Researcher: The nanobody covers a mostly helical surface of a bacterial DNA alkylation repair enzyme, where acidic side chains lie between a hydrophobic patch and a pair of arginines.

Target: MNFAKIQDMKKALPIIDEWLENDNPNTRRAVTEGLRIWTSRPYFKDNPNEAIRRIVALKEDPSEYVRKSVGNALRDISKKFPELIKDELNNWKLESKEINQVYKLASKLIN

Starting binder: EVQLVESGGGVVQPGGSLRLSCAASGFTIGPRTMYWYRQAAGIERELIASIILGVIIDYVDSVKGRFTISRDNSENTMYLQMNSLRAEDTGLYYCAKVLEVDLSALYFPVEDLEVWGQGTLVTVSS

Backbone model:
């Protein structure tokens, strides 16, 4: 997904949010992968929690592929924002197989 | 067909309270992103509150602490509880949902991609 056409990422958030709730898991996965990369881009670099909380909203997604992307995205974001990801993960209740899968991926580079 | 119907508006004194309703049909609101906007006379619509992905709740600063967004999934209805109302809160209040979009949506104002209700009028006056 090419976000190079988005000149004001803040104004694109409602569209991004529709894509994150799309019935097609491939769309949800693609936008999650986009958010993972765009924490290096102006809006999300300055507002990392806006990317993190959207990715986190999908942590129990019914698609294993989306869940893997969530875990990998949080892991990669933790390279630049380790305390933000650590604080987020400390709030998780690890009550299902699915969320444990994501937690394992997301925490790989933390402690 | 996606439809949204707002209700609950009325005339209220400063400091008073109102609860607005947004009844949704054509989709289930639970996991969805939905918005509240308001429009005062002569001004563009202002986004004031959102439920994002069914779990993230945001407010603009001018209403934070006074307005509360919520929903009842069994009634397929979103609410906006408005407390400590002020004269500047007067306006037409709308709920909105972005329809499923493709990449071409990036060339359009988001307002052109949303389904809106008819609005419900809130008048705060002494």

Numbering is sequential along each chain, not by an antibody scheme. How are candidates judged?

Modeller: Each is compared with the template, the best design so far. Structures and outcomes alike are computed, not measured in an experiment.

Researcher: Is L106I in CDR3 expected to enhance or reduce affinity?

Modeller: It is expected to do neither. Leucine rests against target I6, I15 and W19, and isoleucine keeps I6 and W19, apparently enough hydrophobic contact. The template keeps leucine.

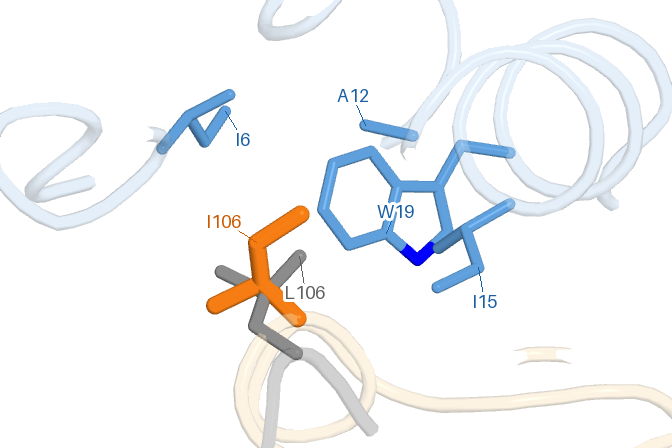
L106I beside target I6, I15 and W19, with the old side chain gray, the new one orange and the target blue. In every panel, a dashed line is a polar contact in that particular model; some don't hold up in repeat predictions, and the text doesn't count them.

Researcher: Would T33Y in CDR1 hurt the binder's grip?

Modeller: Yes, predicted binding weakens sharply. T33 touches target D17 and hydrogen-bonds to E21 through both backbone and side chain. The candidate has no reliable pose, but tyrosine is probably too long for that arrangement.

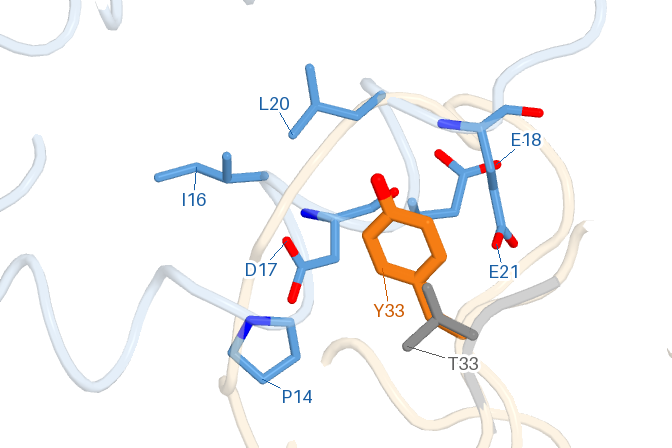
T33Y laid onto the template's pose, near target D17, E18 and E21.

Researcher: Does a candidate with P31A, I56V and V101A, one in each CDR, bind less well than the template?

Modeller: Yes, far less well in the prediction, and its placement is uncertain. P31 only grazes target E21, but I56 lies against R53 and R54, and V101 against E18 and W19. Trimming them may cost packing, though no single edit can be blamed.

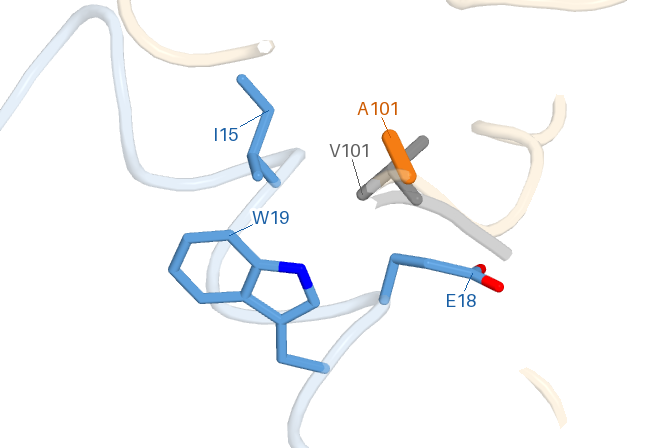
V101A with target I15, E18 and W19.

Researcher: What does I52V in CDR2 do to the interaction?

Modeller: It loosens the modelled interaction. I52 leans on target D17. Valine is a carbon smaller and may fall short, although its contacts cannot be read with confidence.

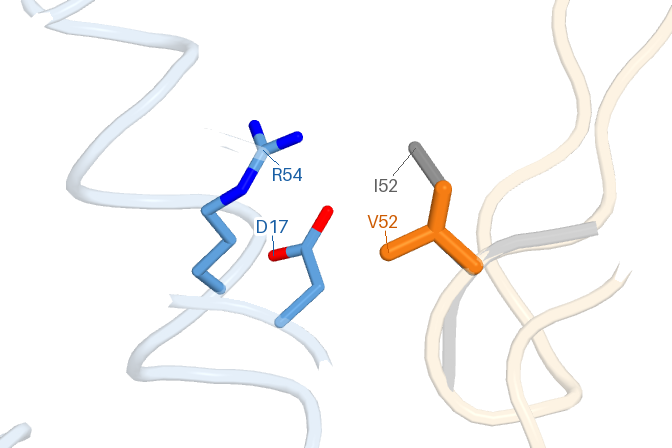
I52V with target D17 and R54.

Researcher: Should L103F in CDR3 raise or lower affinity?

Modeller: It is expected to raise it. Leucine just brushes target W19, whereas phenylalanine settles against W19 and T27. The broad aromatic ring plausibly fills space that leucine leaves open. L103F joins the template.

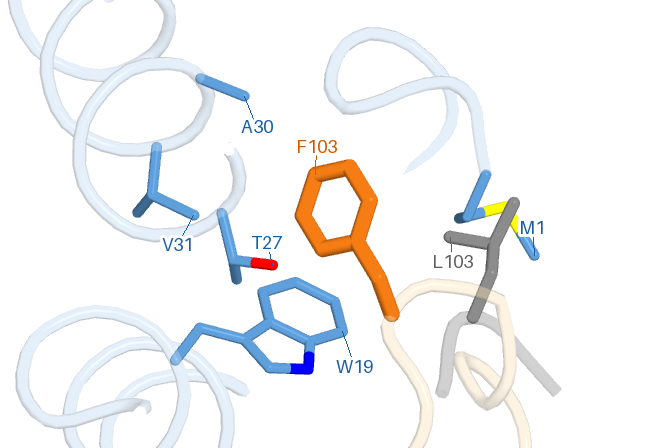
L103F with target W19, T27, A30 and V31.

Researcher: Would L53Y in CDR2 weaken the hold on the target?

Modeller: Yes, severely, by prediction. L53 nestles among target L20, E21 and A57. No dependable pose emerges with tyrosine, whose ring and hydroxyl may not fit between those helices.

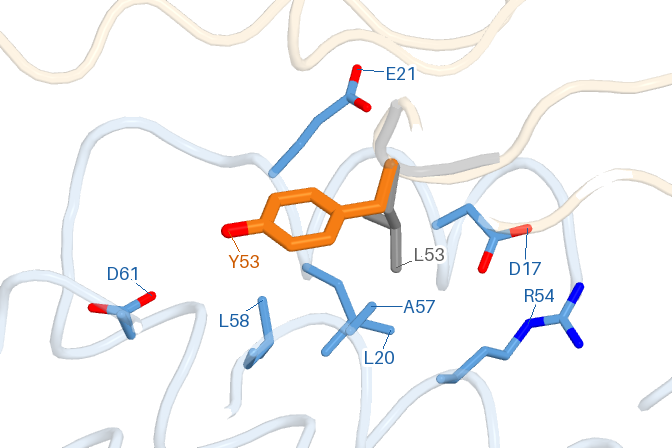
L53Y overlaid on the template's pose, among target L20, E21, R54 and A57.

Researcher: Does D58W in CDR2, with E100T and S104W in CDR3, bind less well?

Modeller: Yes, computed binding is far poorer, with no trustworthy pose. In the template, D58 forms a salt bridge with target R53 despite nearby E50, E100 touches E18 and hydrogen-bonds to N22, and S104 has no stable partner. Lost polar contacts or added bulk could be responsible.

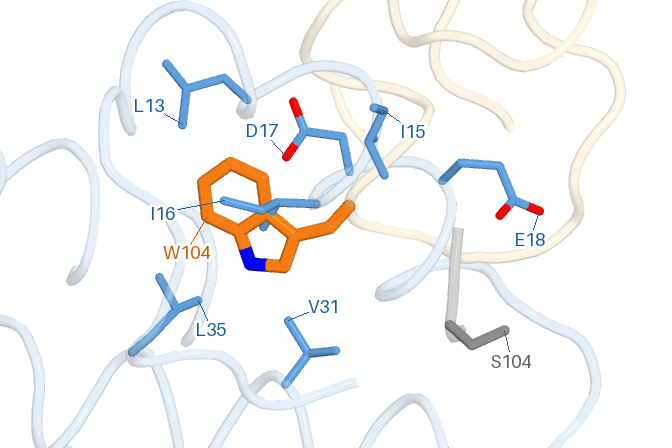
S104W laid onto the template's pose, with target I15, E18, V31 and L35.

Researcher: Say what P31D in CDR1, plus I52P and I57Q in CDR2, does to the interaction.

Modeller: Together they greatly loosen the predicted interaction and leave the pose unresolved. P31 and I57 only skim target E21 and R53 respectively, while I52 contacts D17. Proline might distort CDR2, and aspartate might repel the acidic surface, but their effects cannot be separated.

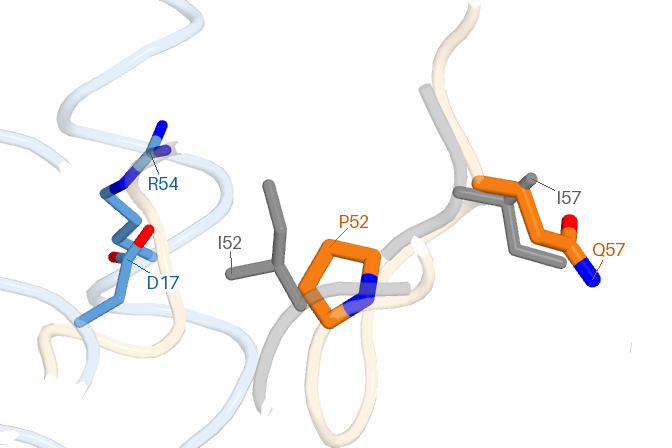
I52P and I57Q overlaid on the template's pose, with target D17 and R54.

Researcher: Is I56E likely to enhance or reduce affinity?

Modeller: A large reduction is expected. I56 lies against target R53 and R54, so glutamate might seem a natural partner, yet no convincing complex forms. The arginines' hydrocarbon stems probably serve as a packing surface better suited to isoleucine.

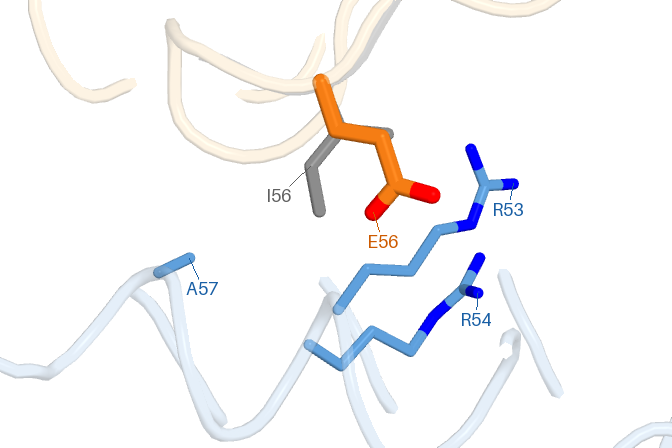
I56E laid onto the template's pose, beside target R53, R54 and A57.

Researcher: Would T33N hurt the grip?

Modeller: Yes, modelled binding is much weaker, and the placement doubtful. Asparagine can hydrogen-bond, but its shape differs from threonine's. Since tyrosine also fares badly, the pairing with target E21 seems to need precise geometry as well as polarity.

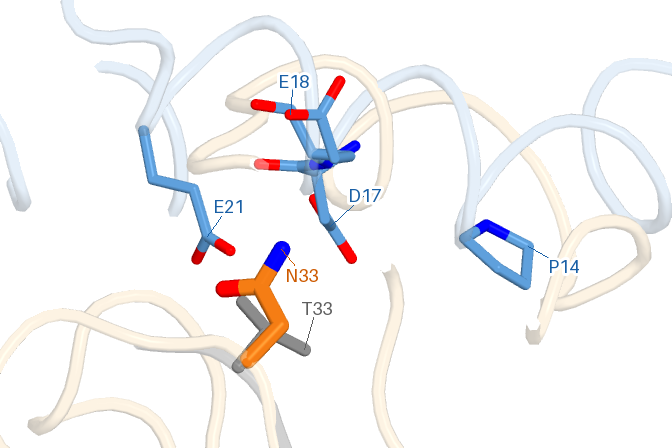
T33N overlaid on the template's pose, near target D17, E18 and E21.

Researcher: Does the P31R candidate bind less well than the template?

Modeller: No, it is predicted to bind better. Proline scarcely meets target E21, while arginine hydrogen-bonds to the backbone of A57. Its length presumably brings that partner within reach. P31R is carried forward.

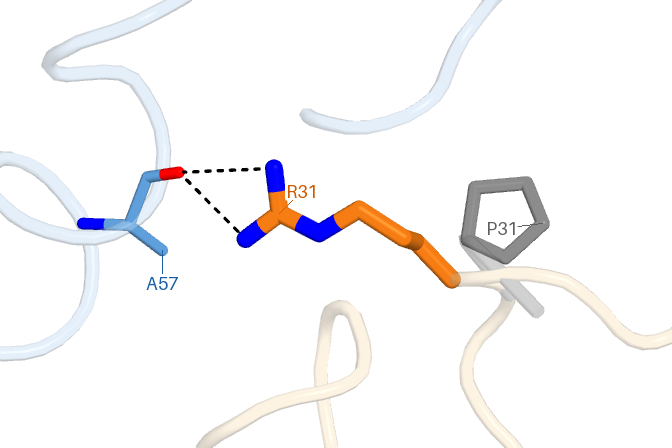
P31R with target A57.

Researcher: What do V98L, E100P and F108K, all in CDR3, do to the interaction?

Modeller: Nothing notable; the predicted interaction holds. Position 98 moves from target E18 to P14 and I15, P100 only grazes E18, and position 108 trades a faint touch on I15 for a backbone hydrogen bond to K11. Meanwhile binder K97 loses its salt bridge to E21, V101 its backbone bond to E18, and F103 its contact with T27. Gains and losses seem to cancel, and the template stays.

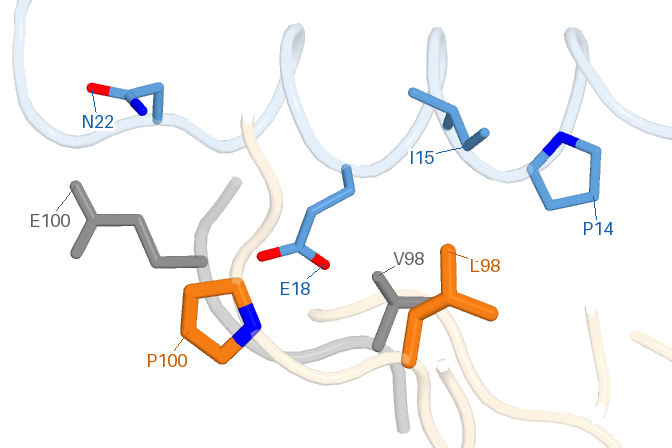
V98L and E100P with target P14, I15, E18 and N22.

Researcher: Is V98L alone expected to enhance or reduce affinity?

Modeller: It is expected to reduce it. Leucine keeps target E18 and adds P14, and binder V101 and L106 gain some packing. However, binder E100 leaves E18 and sits near the like-charged D23, while K97's salt bridge and V101's backbone bond to E18 disappear. The larger side chain may unsettle this version of the loop.

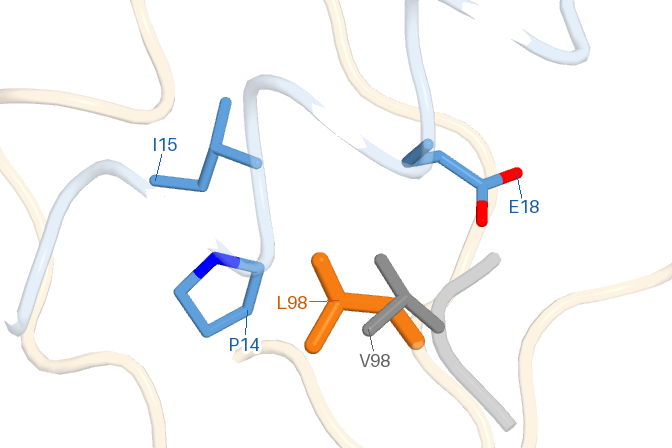
V98L with target P14, I15 and E18.

Researcher: Would V110I in CDR3 hurt the grip?

Modeller: No, predicted binding holds steady. Valine touches target P14 and I15, isoleucine only P14, and binder K97 loses its salt bridge. The contacts don't explain why this costs so little. Valine stays.

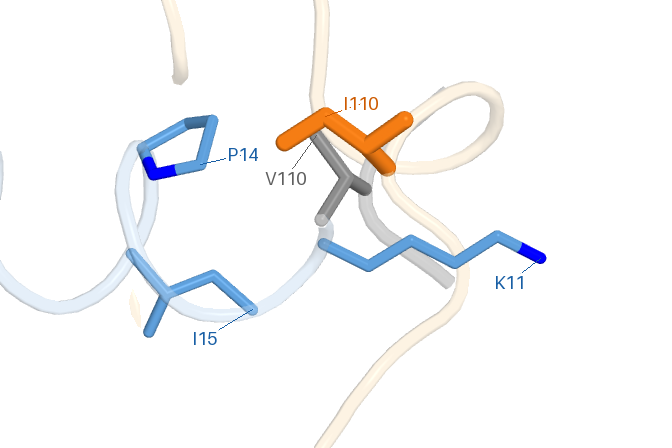
V110I with target K11, P14 and I15.

Researcher: Does combining V98L, E100P and E114L in CDR3 give poorer binding?

Modeller: No, predicted binding is far better, and all three enter the template. L98 keeps target E18 and adds P14 and I15, while P100 still meets E18 without glutamate's negative charge. Binder A105 gains I15 and L106 gains A12 and I15, although F103 gives up T27, A30 and V31.

Position 114 has no lasting target contact before or after, so any effect is probably indirect. The earlier candidate with V98L and E100P also carries F108K, so the difference could reflect adding L114, keeping F108, or both.

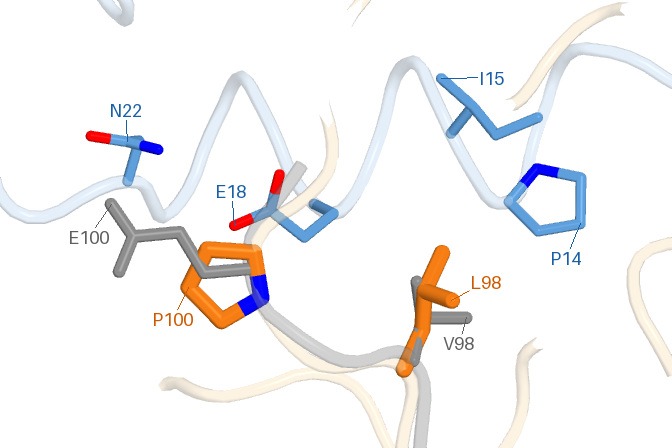
V98L and E100P beside target P14, I15, E18 and N22.

Researcher: Say what I56A, P100L and V101A do to the interaction.

Modeller: They loosen it drastically in the prediction, leaving no credible pose. Alanines would shrink I56's packing against target R53 and R54 and V101's against I15. Replacing the proline beside target E18 might also disturb V101's backbone bonds to E18 and W19. Each edit's share is unknown.

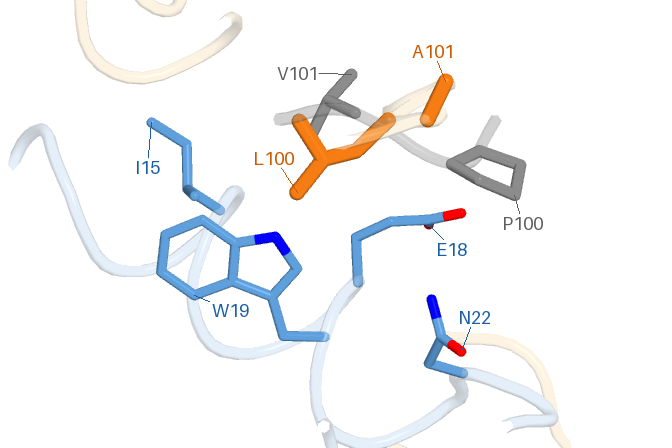
V101A and P100L with target I15, E18, W19 and N22.

Researcher: Which design ranks best overall?

Modeller: The one carrying P31R, V98L, E100P, L103F and E114L. It ranks far above the start, with a confidently predicted interface.

Its sequence: EVQLVESGGGVVQPGGSLRLSCAASGFTIGRRTMYWYRQAAGIERELIASIILGVIIDYVDSVKGRFTISRDNSENTMYLQMNSLRAEDTGLYYCAKLLPVDFSALYFPVEDLLVWGQGTLVTVSS

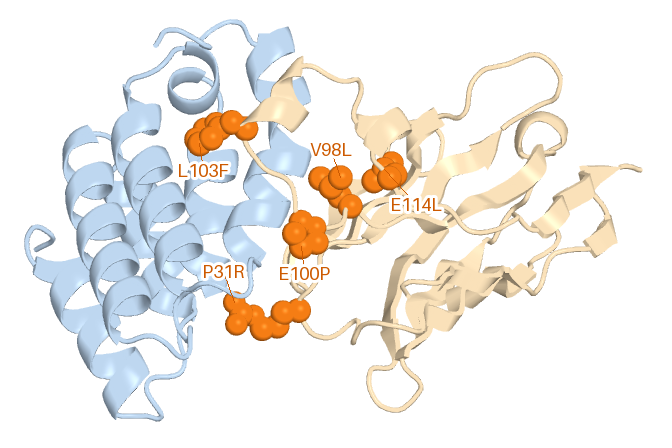
The whole final complex, target pale blue and binder pale orange, with side chains that differ from the start as orange spheres.

Researcher: What does this target want from a binder?

Modeller: The predictions favor well-placed polar partners for its charges: binder T33 and K97 at target E21, R32 at D23, and D58 at R53. In CDR2 they favor aliphatic I52, L53 and I56, even against charged target residues. Arginine helps at binder position 31, though its bond to A57 is not evident in the final interface.

In CDR3 they favor hydrophobic cover over target P14, I15, E18 and W19, supplied by L98, P100, V101, an aromatic F103, L106 and V110, with V101's backbone adding hydrogen bonds. L98 is favored only as part of the set with P100 and L114, while isoleucine is tolerated at 106 and 110.

They argue against tyrosine or asparagine at 33, a smaller side chain at 52, tyrosine at 53 and glutamate at 56. Trimming 56 and 101 together also looks unfavorable, though that evidence comes only from combined edits.